The target is a DUF3060 domain-containing protein from Acidovorax, or possibly one domain of it: MFISLLSACGGSSDEGHVVTVDGISMDKTINKTGRYDLEVTGARNDVTVSAGNTVGRIIVAGVNNRIFVLETATVERIELDGSGNTVYVPKGHKPPVTRHGNNNDVIER

The starting binder is a nanobody: EVQLVESGGGLVQAGGSLRLSCVASGIIPSLRILAWYRQPPGNERDWVATIYRGIAFYADSVKGRFTVSRDNAKNTLYLQMNSLEPEDTATYYCWDVRGSIWGQGTLVTVSS

The predicted pose of the binder on its target:
Amino acid sequence: MFISLLSACGGSSDEGHVVTVDGISMDKTINKTGRYDLEVTGARNDVTVSAGNTVGRIIVAGVNNRIFVLETATVERIELDGSGNTVYVPKGHKPPVTRHGNNNDVIER
Amino acid sequence: EVQLVESGGGLVQAGGSLRLSCVASGIIPSLRILAWYRQPPGNERDWVATIYRGIAFYADSVKGRFTVSRDNAKNTLYLQMNSLEPEDTATYYCWDVRGSIWGQGTLVTVSS
């Protein structure tokens, strides 16, 4: 069951150094070694970046997506587009952020 | 480098339709995230729709009336706008999210 877990729910993929999540109401945890970019589109997706992961760009474009970057994971840069998207980063981790669209936030916690 | 040029705007009566085009120059991979934004007169740009890998998402205010599509062979992003309302009056921009590039915009005016 599950081999197509990442692709069966409207899609997420791992194409080399880019991880994508583009479904509706998906709940995904990403845990990879090495540096990767994360692209989240779609609506109401919850995406977790596991502790210790190294992320280059996080790009969020869609509606009401939430991205949780866990302790010790790092992110080089965040871009938010669309509406109502939130990225939670570890307290003290302050990557550059670019915002377009409406009600998009990056919150330290 | 990618450059984006929008076209197809104009004056239309409420209830009417328009189709906007955004032609991209440069290499446009199928995995790029493309979006439409609009800027009503005197206001900030608002998100309209995003398309990635053939899957599209829309702002609530346009859902059911607007359809975004992409023709990779022609490097063109389309926005089909139906059942237009005066509140849809705006300059419409295409946006290449990954490349952080805006087009120059095309004006849509919807008269009542």

The site lies across target strands and neighbouring loops. The binder's CDR1 meets target E39 and T41, CDR2 reaches target T20, D22 and G42, and CDR3 lies against target R57 and D81. Framework residues cover target V63, G82 and H100. Numbering runs sequentially along each chain rather than following an antibody scheme, and all mutations are in the binder. Every structure and binding outcome here is computed, not measured.

## Mutant 1

Consider L31R, I33H, V97Y and S100K. Predicted affinity falls relative to the starting design, which remains the current lead. I33 had packed on target E39 and T41, and V97 on target D81. Rings may crowd these positions, but the mutant has no reliable pose to confirm this.

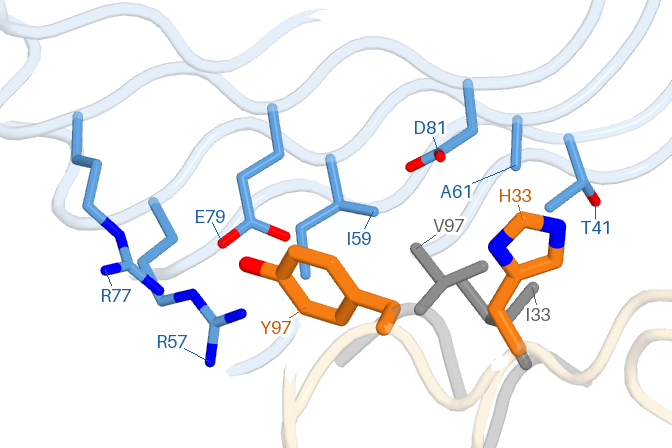
V97Y and I33H overlaid on the earlier pose near target T41 and D81, with old side chains gray, new ones orange and target residues blue. Throughout, dashed lines are the polar contacts of just the one model drawn; the text counts only contacts that most of the models share.

## Mutant 2

I55L with S100E is expected to strengthen the complex, and becomes the current lead. S100 only grazed target E79, whereas E100 forms salt bridges with target R57 and R77, despite the nearby negative charge of E79. L55 brushes target G23 instead of D22. Charge pairing plausibly helps, although the pose also shifts and neither mutation is tested alone.

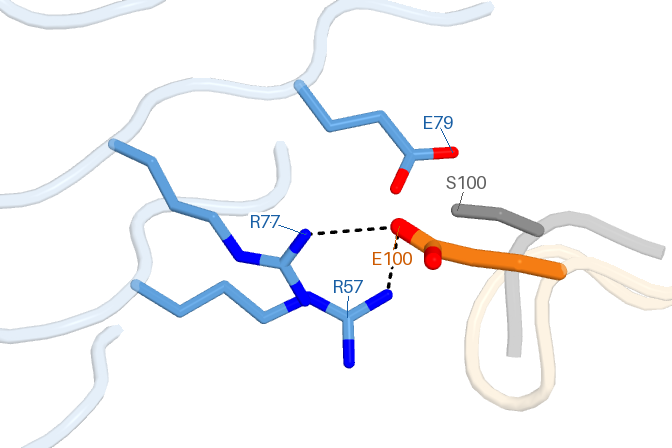
S100E beside target R57, R77 and E79.

## Mutant 3

R53L with E100I is a large predicted regression from the current lead, and is dropped. R53 had paired with target D22, and E100 with target R57 and R77. Hydrocarbon side chains cannot form salt bridges, which may explain why no dependable pose emerges.

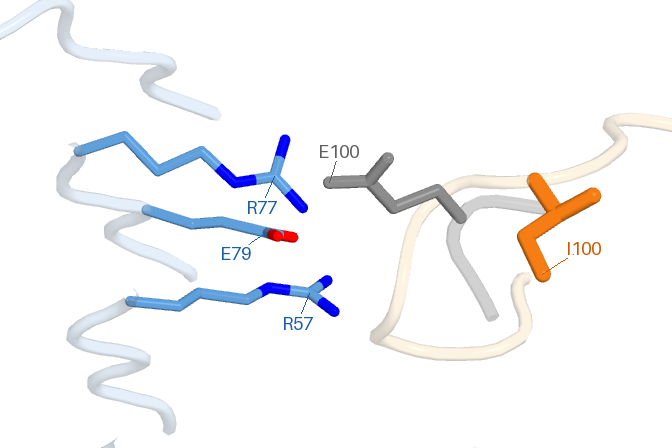
E100I overlaid on the earlier pose near target R57, R77 and E79.

## Mutant 4

The G54L, W95N form is predicted to perform far worse than the current lead, with no trustworthy pose. G54 had no stable target contact, but W95 hydrogen-bonded to target D81 and packed on target H100. Asparagine can donate a hydrogen bond, yet probably lacks the reach and surface to replace tryptophan.

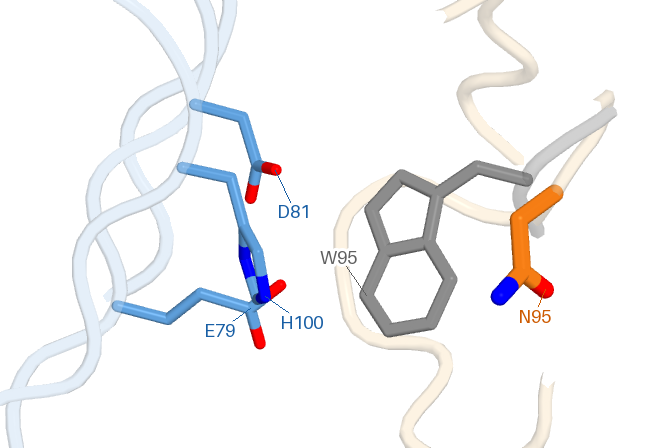
W95N overlaid on the earlier pose near target D81 and H100.

## Mutant 5

Consider Y52L, A56I, R98M and E100D. Modelled affinity drops sharply, the pose is uncertain, and the lead stands. Leucine removes the ring that lay on target D22 and T41, methionine cannot keep R98's salt bridge with target E39, and aspartate shortens the reach toward target R57 and R77. Any of these could contribute.

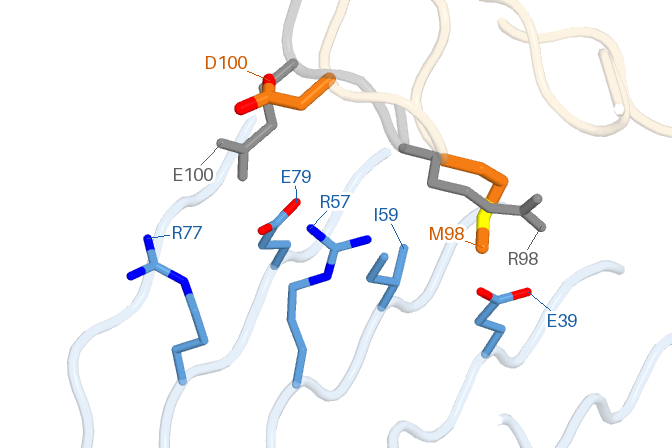
R98M and E100D with target E39, R57 and R77.

## Mutant 6

Y58M with E100L is expected to weaken the complex greatly, and is discarded. Y58 had no persistent target contact, while leucine at 100 gives up the pairing with target R57 and R77. That loss is a plausible cause, but without a reliable pose a structural role for Y58 remains possible.

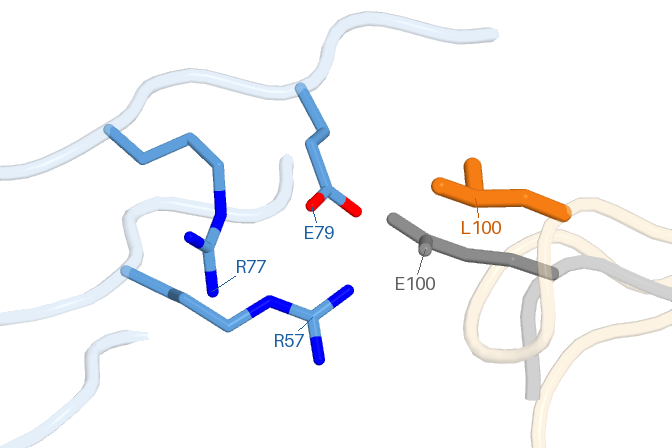
E100L beside target R57, R77 and E79.

## Mutant 7

R53K with E100R brings essentially no predicted change, so the lead stays. K53 preserves the salt bridge with target D22. R100 pairs with target E79 but sits near the like charges of target R57 and R77, reversing glutamate's situation. This mixed patch apparently accepts either charge, even though binder R98 loses its backbone hydrogen bond to target R57 and binder W102 leaves target H100.

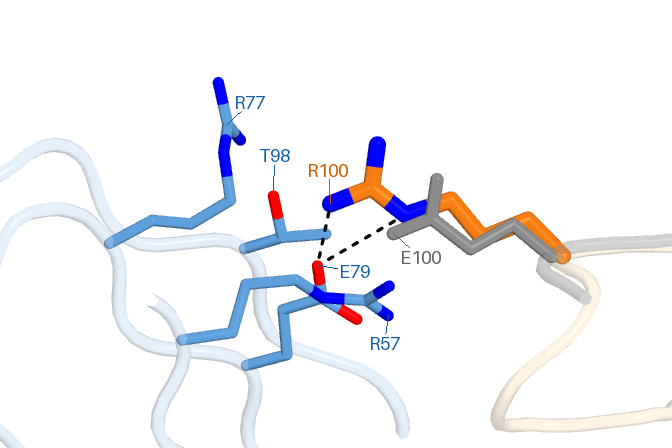
E100R among target R57, R77 and E79.

## Mutant 8

The Y58K, V97F form is predicted to fare far worse than the current lead, and finds no convincing pose. V97 had packed on target D81. As in mutant 1, an aromatic ring may be too bulky here, though the accompanying loss of Y58 prevents a firm assignment.

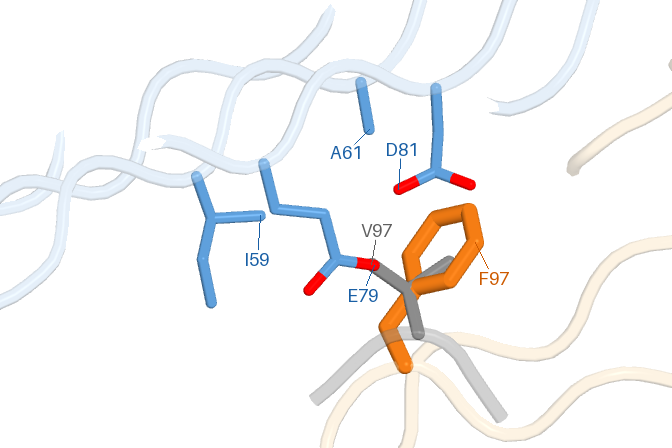
V97F overlaid on the earlier pose near target I59, A61 and D81.

## Mutant 9

Consider F57L alone. Predicted affinity rises, making this the current lead. Phenylalanine lay on target G42 and A43; leucine keeps G42 and reaches target G62 and V63. A smaller aliphatic group seems to fit these loops better. Elsewhere, binder R98 gains a salt bridge with target D37 and packs on target I59, while approaching the like charge of target R57.

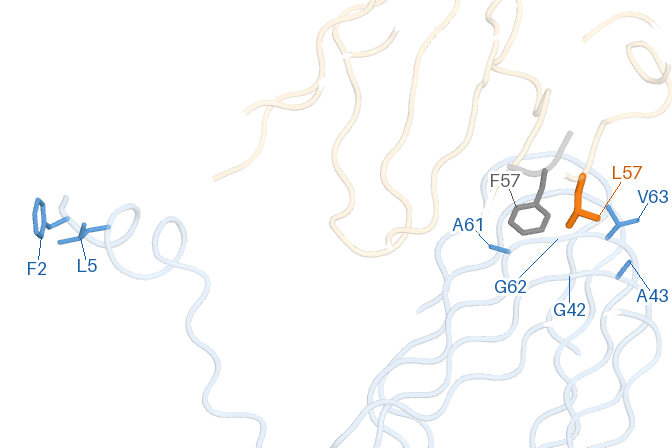
F57L against target G42, A43, G62 and V63.

## Mutant 10

G54R with L57V is expected to strengthen the complex, and both are carried forward. Valine retains the packing on target G42, G62 and V63, while R54 makes no lasting contact. Binder Y52 now packs on target T20 and binder L55 on target G23, suggesting that CDR2 sits more snugly. Binder R98 gives up both the bridge to target D37 and the close approach to R57's charge.

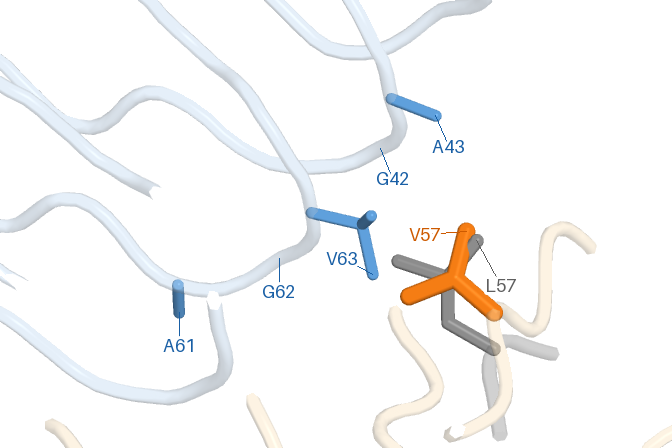
L57V against target G42, G62 and V63.

## Mutant 11

I33V is a large predicted regression, and is not kept. Isoleucine packed on target T41, whereas valine, one carbon smaller, only skims target T41 and A61. Binder Y52 also loses its packing on target T20, and binder V97 on target A61. This isolated mutation suggests that a close fit at 33 supports the surrounding interface.

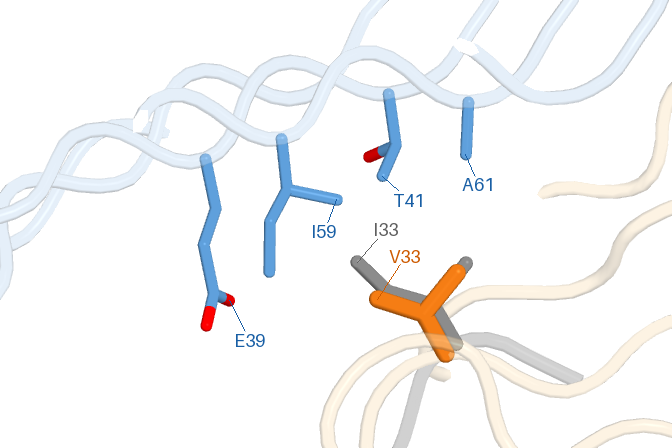
I33V beside target T41 and A61.

## Mutant 12

The I33F, Y52D, Y58L, W95D form is predicted to perform far worse than the current lead, with no credible pose. Phenylalanine may overfill the space at target T41. The aspartates replace rings that contacted target D22 and D81, so charge repulsion could compound the lost packing.

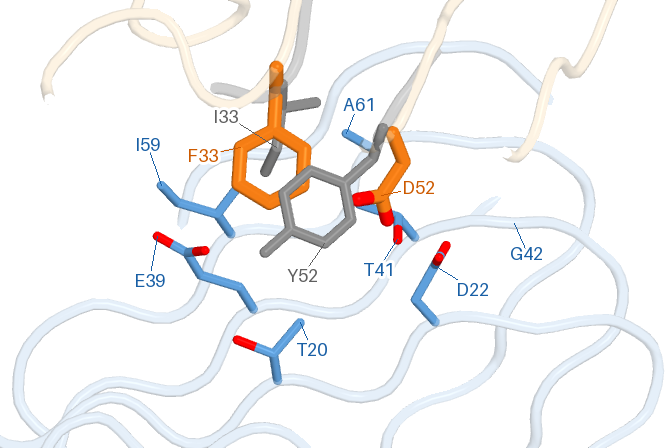
I33F and Y52D overlaid on the earlier pose near target T20, D22 and T41.

## Mutant 13

Consider Y52E alone. Computed affinity falls steeply, no reliable pose remains, and the lead is unchanged. Tyrosine covered target T20, D22 and T41. Glutamate probably fails both by removing that flat surface and by bringing negative charge toward target D22.

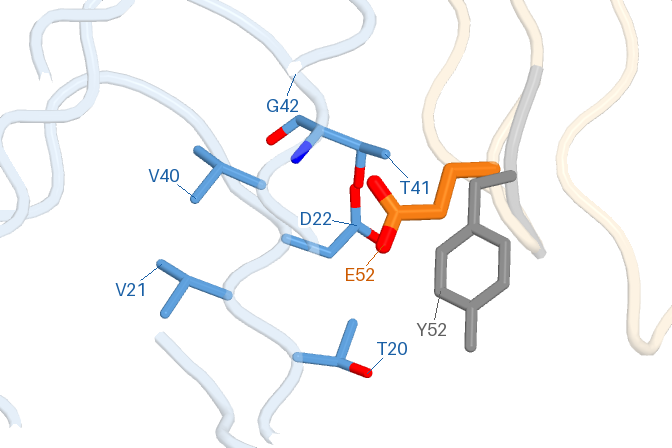
Y52E overlaid on the earlier pose near target T20, D22 and T41.

## Mutant 14

Together, R32A, Y52H, R53K and A56L are expected to strengthen the complex, giving a new lead. H52 keeps a ring on target T41 and adds a hydrogen bond to it. R53 had only brushed target S4 and D22 in the preceding lead, whereas K53 packs on D22 and forms a salt bridge. Positions 32 and 56 make no stable contact. The polar pairings may explain the gain, but no single mutation can claim it.

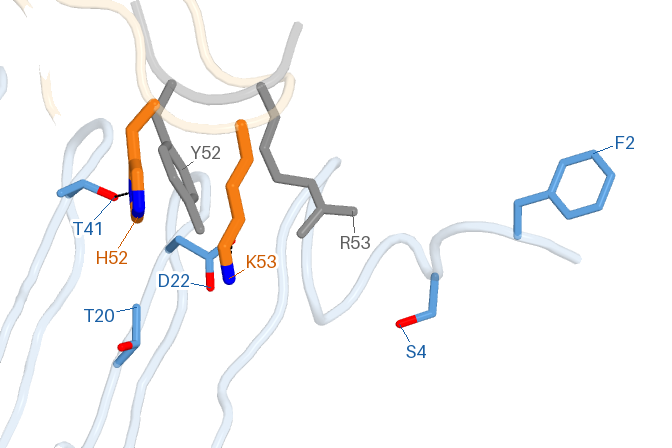
Y52H and R53K with target D22 and T41.

## Mutant 15

I33D with E100W is a large predicted regression, lacks a dependable pose, and is set aside. Aspartate puts charge where isoleucine packed on target T41, near the acidic target E39. Tryptophan cannot form salt bridges with target R57 and R77. Either mutation could be responsible.

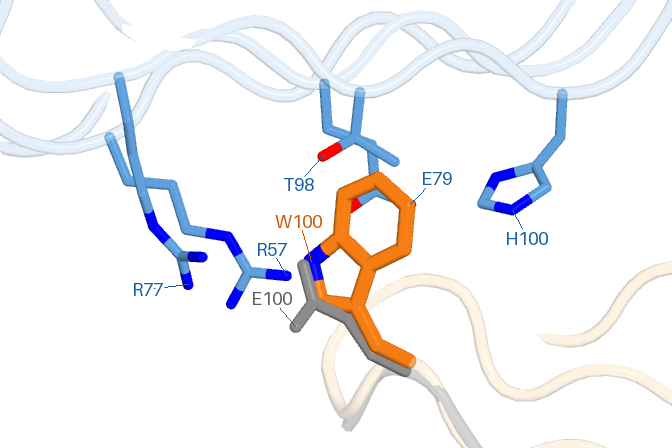
E100W overlaid on the earlier pose near target R57, R77 and E79.

## Mutant 16

The T50L, R54L, V97I, R98E form is predicted to perform far worse than the current lead, and its pose is unresolved. R98E turns a salt-bridge partner of target E39 into a like charge, a likely penalty. Added bulk at 50, near target A61, or at 97, against target D81, may also matter.

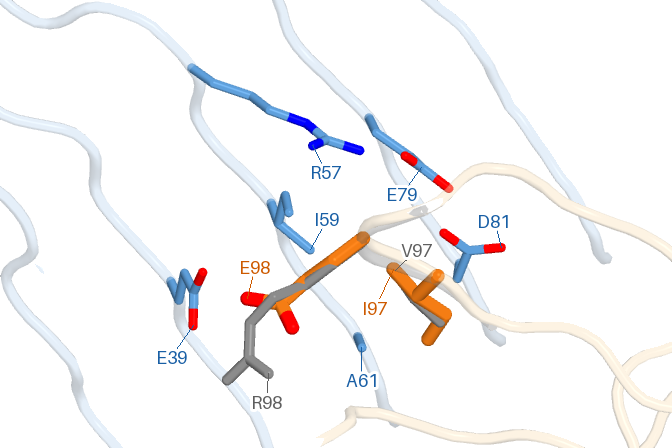
V97I and R98E overlaid on the earlier pose near target E39, R57 and D81.

## Mutant 17

Consider P29V, S30R, L31T and G99N. Predicted affinity rises, and this mutant becomes the current lead. None of these positions contacts the target consistently, before or after. Binder Y37 gains packing on target G101, but the contacts do not really explain the improvement.

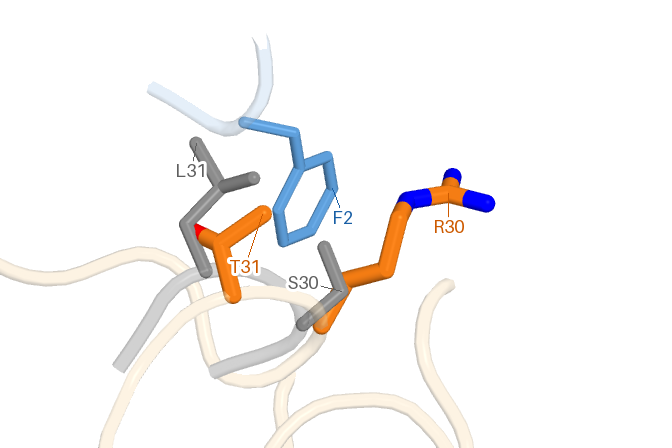
L31T and S30R shown with target F2.

## What the target wants

Mutant 17 is the best design overall, with a confidently modelled interface and far stronger predicted binding than the start. It accumulates the mutations of mutants 2, 9, 10, 14 and 17.

Its sequence is: EVQLVESGGGLVQAGGSLRLSCVASGIIVRTAILAWYRQPPGNERDWVATIHKRLLVYADSVKGRFTVSRDNAKNTLYLQMNSLEPEDTATYYCWDVRNEIWGQGTLVTVSS

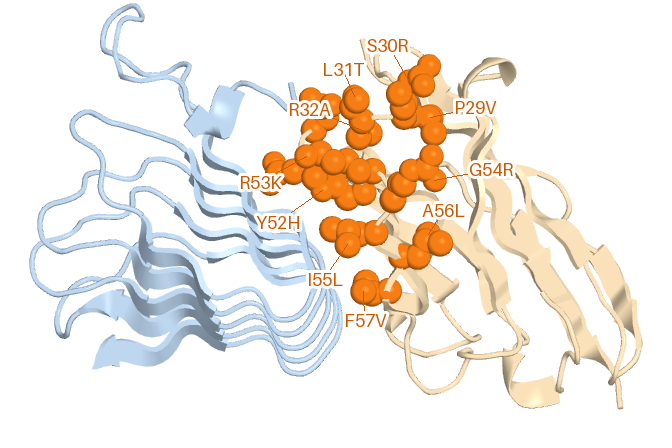
The final complex, with the target pale blue, the binder pale orange and side chains that differ from the start as orange spheres.

The predictions favor closely fitted hydrophobic side chains: isoleucine at binder position 33 against target T41, leucine or valine at 57 against target G42, G62 and V63, and valine at 97 against target D81. Binder L55 rests on target D22 through I24. They also favor a ring at 52, tyrosine or histidine, over target T41.

Charged positions do best in the models with a matching partner: lysine or arginine at 53 for target D22, and arginine at 98 for target E39. Position 100 suits glutamate, which pairs with target R57, although arginine facing target E79 appears comparable. Binder Y37 and W95 hydrogen-bond to target D81 and, with W102, pack on target H100, while binder W47 covers target V63, G82 and S83. Of these aromatic residues, only W95 is varied.

The clearest predicted penalties come from shortening I33 and placing glutamate at 52. Mutants with several changes also argue, less directly, against enlarging V97, putting hydrophobic residues at 100, or replacing W95, R98 or Y58.